# A nanobody against a Viridibacillus DUF1659 protein

The target, a DUF1659 domain-containing protein from Viridibacillus: MATFNFSNATLRLSFVVGTNDKGEPVEKKKTYNNIKKGVQVESLVTVSNVIAGLTGNTMSKVEFNELQEVLSN

The starting binder, a 123-residue nanobody: EVQLVESGGGLVQPGRSLTLSCAASGFTISGSLLGWYRQAPGKQRELVAAILDLAEIYADSVKGRFTISRDNAKNSIYLQMNSLRPEDTALYYCAIFRRIGPGLGAKDHRVYWGQGTQVTVSS

In silico complex, binder last:
Amino acid sequence: MATFNFSNATLRLSFVVGTNDKGEPVEKKKTYNNIKKGVQVESLVTVSNVIAGLTGNTMSKVEFNELQEVLSN
Amino acid sequence: EVQLVESGGGLVQPGRSLTLSCAASGFTISGSLLGWYRQAPGKQRELVAAILDLAEIYADSVKGRFTISRDNAKNSIYLQMNSLRPEDTALYYCAIFRRIGPGLGAKDHRVYWGQGTQVTVSS
């Protein structure tokens, strides 16, 4: 019998930090580790929005990545 | 009303540890987004760590060395700082983001800051 086992999770925020000479947005990404199993999506939204609001930069994307180990007997 | 009192700062040698504390009064911290920020001279205030629910957020520069925690019974927030470096020298502020609106955005929260506690890492 096979199962998934939580390994770790990350939250990655993308910010627009300027424009280049062609008028295209320049983005930077910040990745946050230490997201625990069972985190609610509302908590991730709140953290992202509040942190982004303090930076003054426009947040273009929020990504949640969860790694799970596949276990078999 | 809402008051935040930081303590635990000081002068320490590189490689040593400090624990910062932030005691909150006039407000129950349970369920709130809680954070630690720092500001070095001539720099903008930056996020060090934040916690909400099961999400713990750390700046890249402190990852693996600092740990944020809370004790709801003592209405207090902590920052354990290990393996301190000279670049960690700053005025450290605790922050509580109190929900004031129905949404999940920054405008739906009011931030309260403490007065700050100085951490100086020098040989």
């Amino acid at each position: 019998m096979a199962t998934f086992n939580f390994s770790n999770a990350t939250l990655r925020l993308s910010f627009v930090v300027g424009t280049n000479d062609k008028g295209e947005p320049v983005e930077k990404k910040k990745t946050y580790n230490n997201i625990k199993k069972g985190v609610q999506v509302e908590s991730l939204v709140t953290v992202s929005n509040v942190i982004a609001g303090l930076t003054g930069n426009t947040m273009s994307k929020v990504e949640f990545n969860e790694l799970q180990e596949v276990l078999s007997n | 009303e809402v008051q935040l009192v930081e303590s635990g700062g000081g002068l320490v040698q590189p490689g040593r540890s400090l624990t910062l504390s932030c005691a909150a009064s006039g407000f129950t911290i349970s369920g709130s987004l809680l954070g630690w920020y720092r500001q070095a001279p001539g720099k903008q205030r930056e996020l060090v760590a934040a916690i909400l629910d099961l999400a713990e957020i750390y700046a890249d520069s402190v990852k693996g060395r600092f740990t944020i925690s809370r004790d709801n019974a003592k209405n207090s927030i902590y920052l354990q700082m290990n393996s301190l470096r000279p670049e960690d020298t700053a005025l450290y502020y605790c922050a509580i983001f109190r929900r004031i609106g129905p949404g999940l955005g920054a405008k739906d929260h009011r931030v309260y800051w403490g007065q700050g506690t100085q951490v100086t890492v020098s040989s």

The site combines a helix bearing the target's hydrophobic Val47, Val50, Ile51 and Leu54 with a strand and loop around its Tyr32 to Val39. All three binding loops (CDRs) of the nanobody and part of its framework meet the helix, and CDR2 also follows the strand and loop. Numbering is sequential along each chain, not by an antibody scheme.

The structures and binding effects described here, however plausible, are computed rather than measured. Each round mutates the binder and compares it with the baseline, the best design so far.

## CDR2 and the target's loop

Round 1. What is the binding outcome of Leu54→Thr?

Result: A predicted reduction. The binder's Leu54, in CDR2, rests against the target's Lys36, Gly38 and Val39 and shares a backbone hydrogen bond with Lys36. The mutant cannot be placed reliably, but the shorter, more polar threonine probably covers this loop less well.

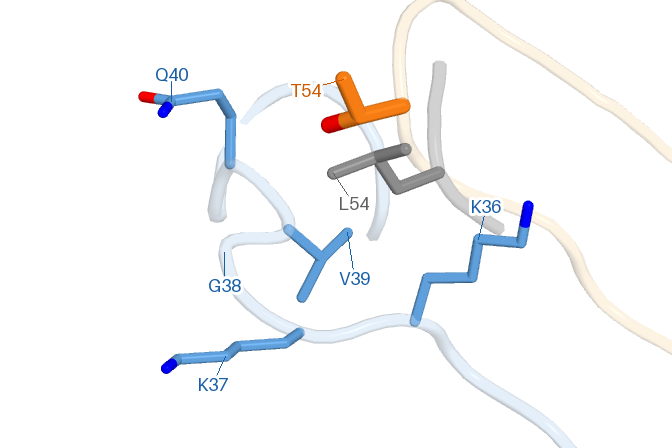
Leu54→Thr, with the old side chain in gray, the new one in orange and target residues Lys36 to Gln40 in blue. Here and below, any dashes link polar atoms that lie close in one sampled model; the text follows the consensus of the predictions, so the two can differ.

Round 2. Were the binder to carry Leu54→Tyr, how would it fare?

Result: Far worse than the baseline, by prediction. Tyrosine's contacts are uncertain. Its long, rigid ring may not fit where leucine lies, close enough to the target's Lys36 for the backbones to bond.

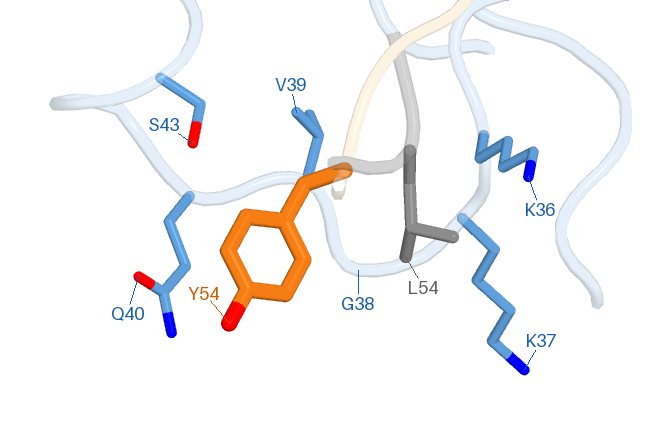
Leu54→Tyr beside the target's Lys36 to Gln40 and Ser43.

## Side chains along the strand, loop and helix

Round 3. How would Ile57→Val/Leu104→Val change the interaction?

Result: The pair is expected to weaken it. In CDR2, Ile57 touches the target's Tyr32, Val47 and Ile51, while Leu104 in CDR3 touches the target's Glu42 and Val45. Valine may be too short to keep these contacts, but no dependable structure emerges, and neither mutation can be blamed alone.

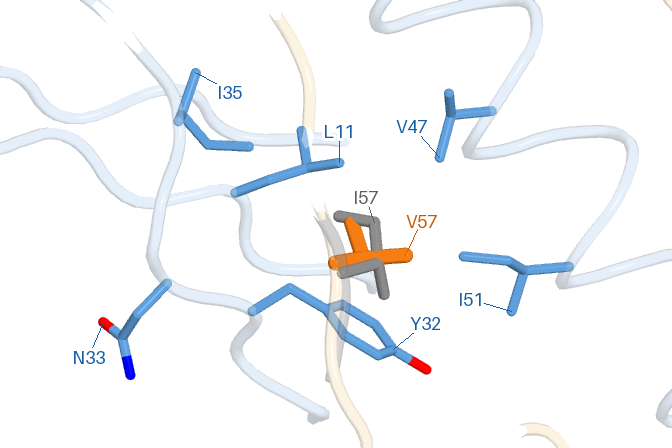
Ile57→Val among the target's Tyr32, Ile35, Val47 and Ile51.

Round 4. Does Ile57→Gln damage the interface?

Result: Yes, predicted binding suffers badly. Isoleucine sits on a nonpolar patch between the target's strand and helix. Glutamine's position is unresolved, but burying its amide there would probably cost hydrogen bonds to water with little in return.

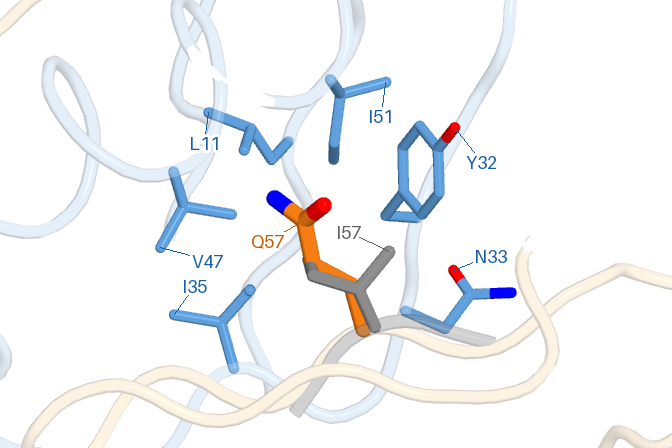
Ile57→Gln with the target's Leu11, Tyr32, Val47 and Ile51.

Round 5. Is Leu54→Trp affinity-enhancing, affinity-reducing or neutral?

Result: Strongly affinity-reducing, as modelled. No trustworthy arrangement replaces leucine's fit against the target's Lys36, Gly38 and Val39. Together with tyrosine, tryptophan suggests that this loop accommodates large rings poorly.

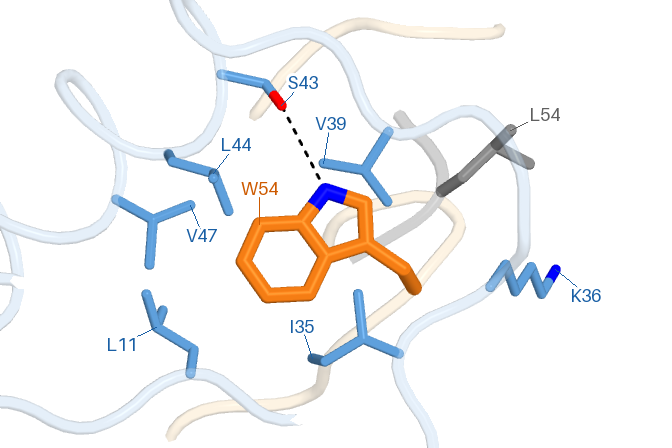
Leu54→Trp with the target's Ile35, Lys36, Val39 and Leu44.

Round 6. What does Leu52→Gln do to binding?

Result: It brings a large predicted reduction. Leu52, in CDR2, lies across Ser43, Thr46 and Val47 of the target's helix. The new contacts are unknown, but glutamine is plausibly a poor cover for the methyl groups of Thr46 and Val47.

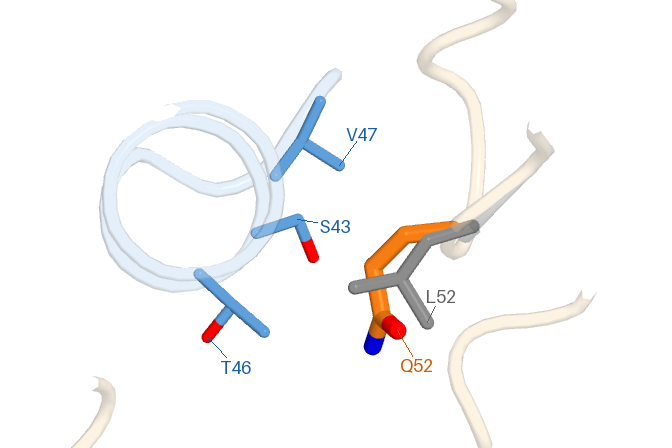
Leu52→Gln beside the target's Ser43, Thr46 and Val47.

Round 7. How would a binder carrying Leu52→Asn compare with the baseline?

Result: It is predicted to fare much worse. Asparagine roughly shares leucine's shape, yet the mutant has no clear placement. The two amide results suggest that this spot favors a nonpolar partner, despite the hydroxyls of the target's Ser43 and Thr46.

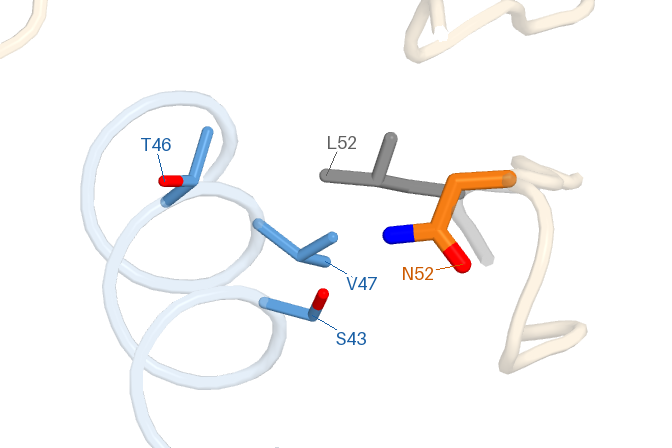
Leu52→Asn beside the target's Ser43, Thr46 and Val47.

## Contacts across the three CDRs

Round 8. How would Leu54→Ile/Phe97→Tyr alter the interaction?

Result: The pair would weaken it sharply, according to the prediction. Isoleucine moves a branch next to the backbone that bonds with the target's Lys36. Tyrosine adds a hydroxyl to a CDR3 ring that rests on the target's Val50 and Leu54. Either could be costly, and the mutant's contacts are too uncertain to say which.

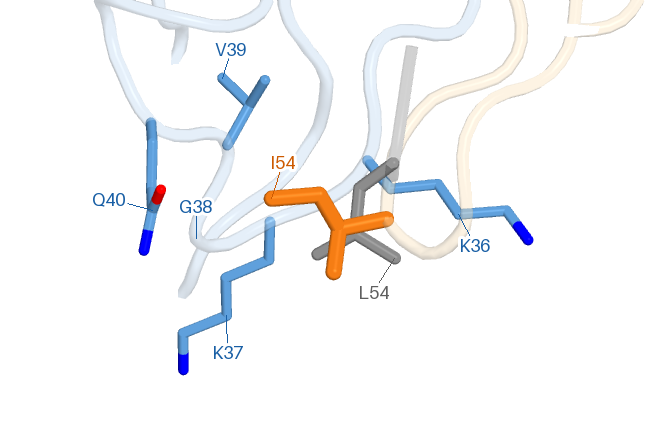
Leu54→Ile along the target's Lys36 to Gln40.

Round 9. Does Leu33→His/Ile57→Val harm the interface?

Result: Yes, binding is expected to suffer. Histidine brings a polar ring to CDR1, where Leu33 meets the target's Val47 and Val50, and valine shortens the side chain facing the target's Tyr32. The complex is not reliably modelled. Both pairs containing Val57 lose, but that mutation is never tested alone.

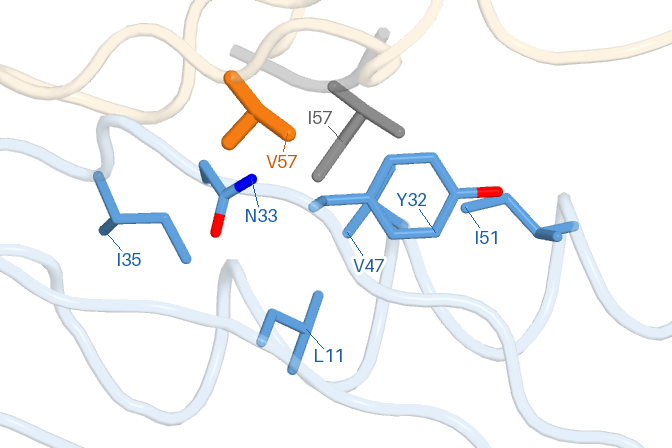
Ile57→Val with the target's Tyr32, Asn33, Val47 and Ile51.

Round 10. How should the effect of Ala55→Asp/Phe97→Tyr be classed?

Result: As strongly reducing the computed affinity. Ala55, in CDR2, only grazes the target's Asn34, Ile35, Val39 and Leu44. Aspartate may push a charge into largely nonpolar surroundings, though no firm structure shows this. Tyr97, also present in round 8, could equally be responsible.

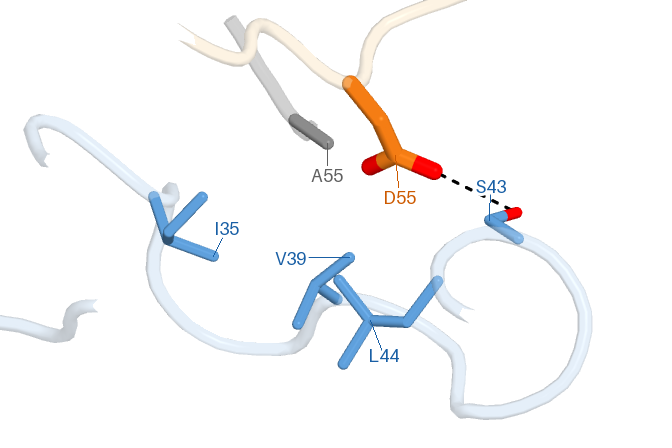
Ala55→Asp near the target's Ile35, Val39, Ser43 and Leu44.

Round 11. What is the outcome of Ile57→Glu?

Result: A large drop in predicted binding. Glutamate finds no convincing position, whereas isoleucine lies against the target's Tyr32, Val47 and Ile51. As with glutamine, the likely cost is burying a polar group, here a charged one. The starting design remains the baseline.

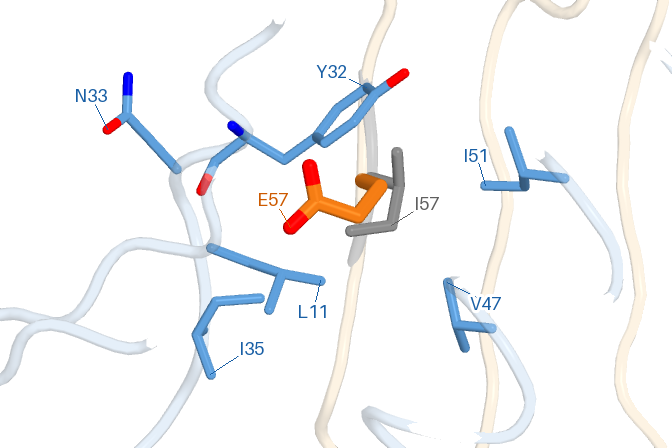
Ile57→Glu, laid onto the baseline's pose, with the target's Tyr32, Ile35, Val47 and Ile51.

Round 12. Were the binder to carry Leu104→Tyr, how would it fare?

Result: Better than the baseline, by prediction, and the mutation is kept. Tyrosine retains leucine's contacts with the target's Glu42 and Val45, and its backbone gains a hydrogen bond to the target's Asn49. The ring may seat CDR3 more favorably on the helix, since the new bond does not involve its hydroxyl.

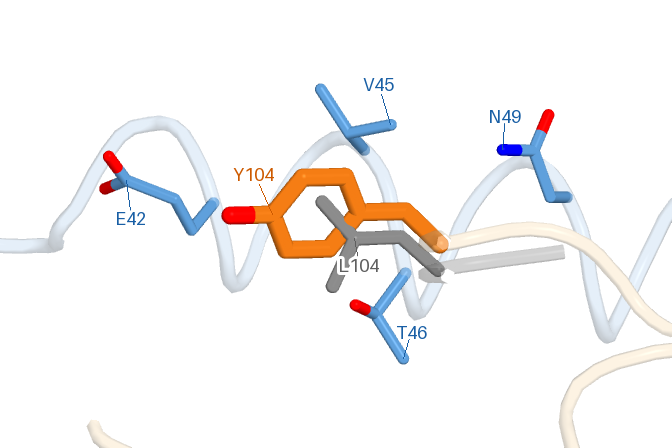
Leu104→Tyr with the target's Glu42, Val45, Thr46 and Asn49.

Round 13. How would Ile57→Leu change the interaction?

Result: It is expected to strengthen it, and Leu57 joins Tyr104 in the baseline. Old and new side chains both touch the target's Tyr32 and Val47, while the binder's His109 gains a contact with the target's Thr46. The local contacts do not explain the gain, although leucine's branching may suit the patch better.

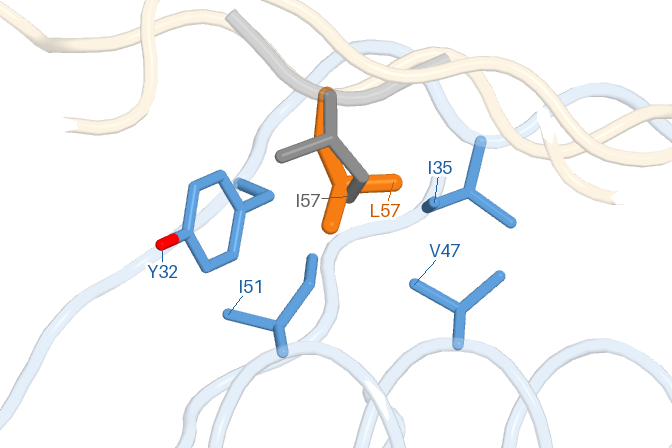
Ile57→Leu among the target's Tyr32, Ile35, Val47 and Ile51.

## CDR1 and CDR3 on the helix

Round 14. Does Leu33→Met/Ala106→Leu damage the interface?

Result: No, predicted binding benefits, and both mutations carry forward. Met33 keeps the contacts with the target's Val47 and Val50 and also reaches its Ile51. In CDR3, Ala106 only brushes the target's Asn49, Val50 and Gly53, whereas leucine settles against its Val50, Gly53 and Leu54. The binder's His109 loses its contact with the target's Thr46. Fuller nonpolar coverage of the helix probably helps, but the credit cannot be divided between the mutations.

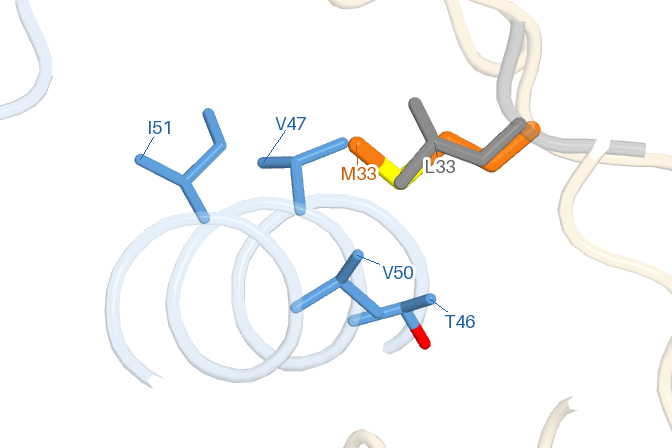
Leu33→Met with the target's Thr46, Val47, Val50 and Ile51.

Round 15. Does Met33→Trp count as affinity-enhancing, affinity-reducing or neutral?

Result: Strongly affinity-reducing, as computed, so Met33 stays. Flexible methionine fits against the target's Val47, Val50 and Ile51, while the tryptophan mutant cannot be positioned with confidence. Its rigid double ring is probably too bulky for the space.

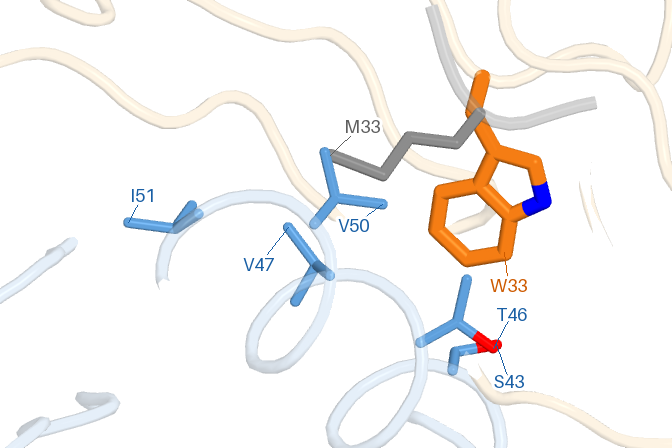
Met33→Trp with the target's Ser43, Thr46, Val47, Val50 and Ile51.

## CDR2 and the target's strand

Round 16. What is the binding outcome of Tyr58→Ile?

Result: A predicted improvement, which becomes the baseline. Like tyrosine, isoleucine touches the target's Asn34, but its backbone also forms hydrogen bonds with the target's Asn33, including a backbone-to-backbone link. The binder's Glu56 switches its backbone bond from the target's Asn34 to Ile35 and now leans on Lys36. The binder's Ala55 gains contact with the target's Ser43, while its Met33 loses the target's Ile51. Isoleucine favors an extended backbone, so it may help CDR2 pair with the strand.

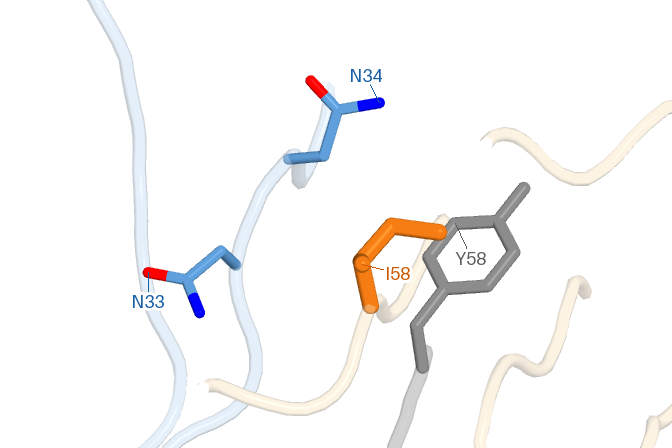
Tyr58→Ile beside the target's Asn33 and Asn34.

## The whole interface

The best design carries Leu33→Met/Ile57→Leu/Tyr58→Ile/Leu104→Tyr/Ala106→Leu and is predicted to bind far better than the start, with a confidently modelled interface.

Its sequence: EVQLVESGGGLVQPGRSLTLSCAASGFTISGSMLGWYRQAPGKQRELVAAILDLAELIADSVKGRFTISRDNAKNSIYLQMNSLRPEDTALYYCAIFRRIGPGYGLKDHRVYWGQGTQVTVSS

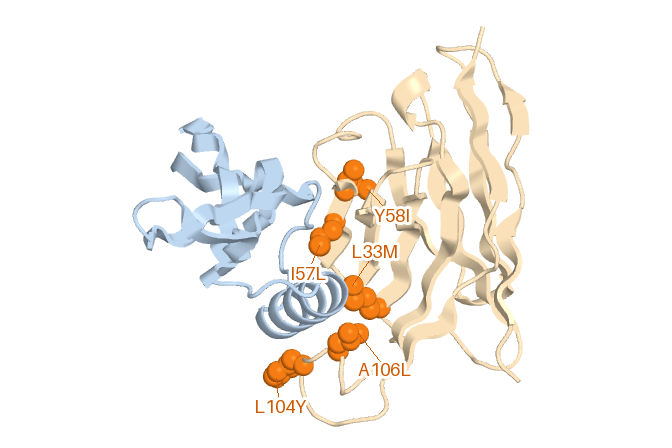
The final complex, with the target in pale blue, the binder in pale orange and side chains that differ from the start as orange spheres.

What does this target want from a binder?

Along the helix, the predictions favor closely fitting hydrophobic cover: the binder's Leu52, Leu57 and Phe97, with Met33 and Leu106 supported as a pair. Near the target's Glu42 and Val45, they prefer tyrosine to leucine at binder position 104. Along the strand and loop, they favor a CDR2 that bonds through its backbone at positions 54, 56 and 58, with leucine at 54 and isoleucine at 58.

They disfavor amides at binder positions 52 and 57, a negative charge at 57, threonine or large rings at 54, and tryptophan at 33. His33, Ile54, Asp55, Val57, Tyr97 and Val104 in the binder appear only in losing pairs, so the case against each is less certain.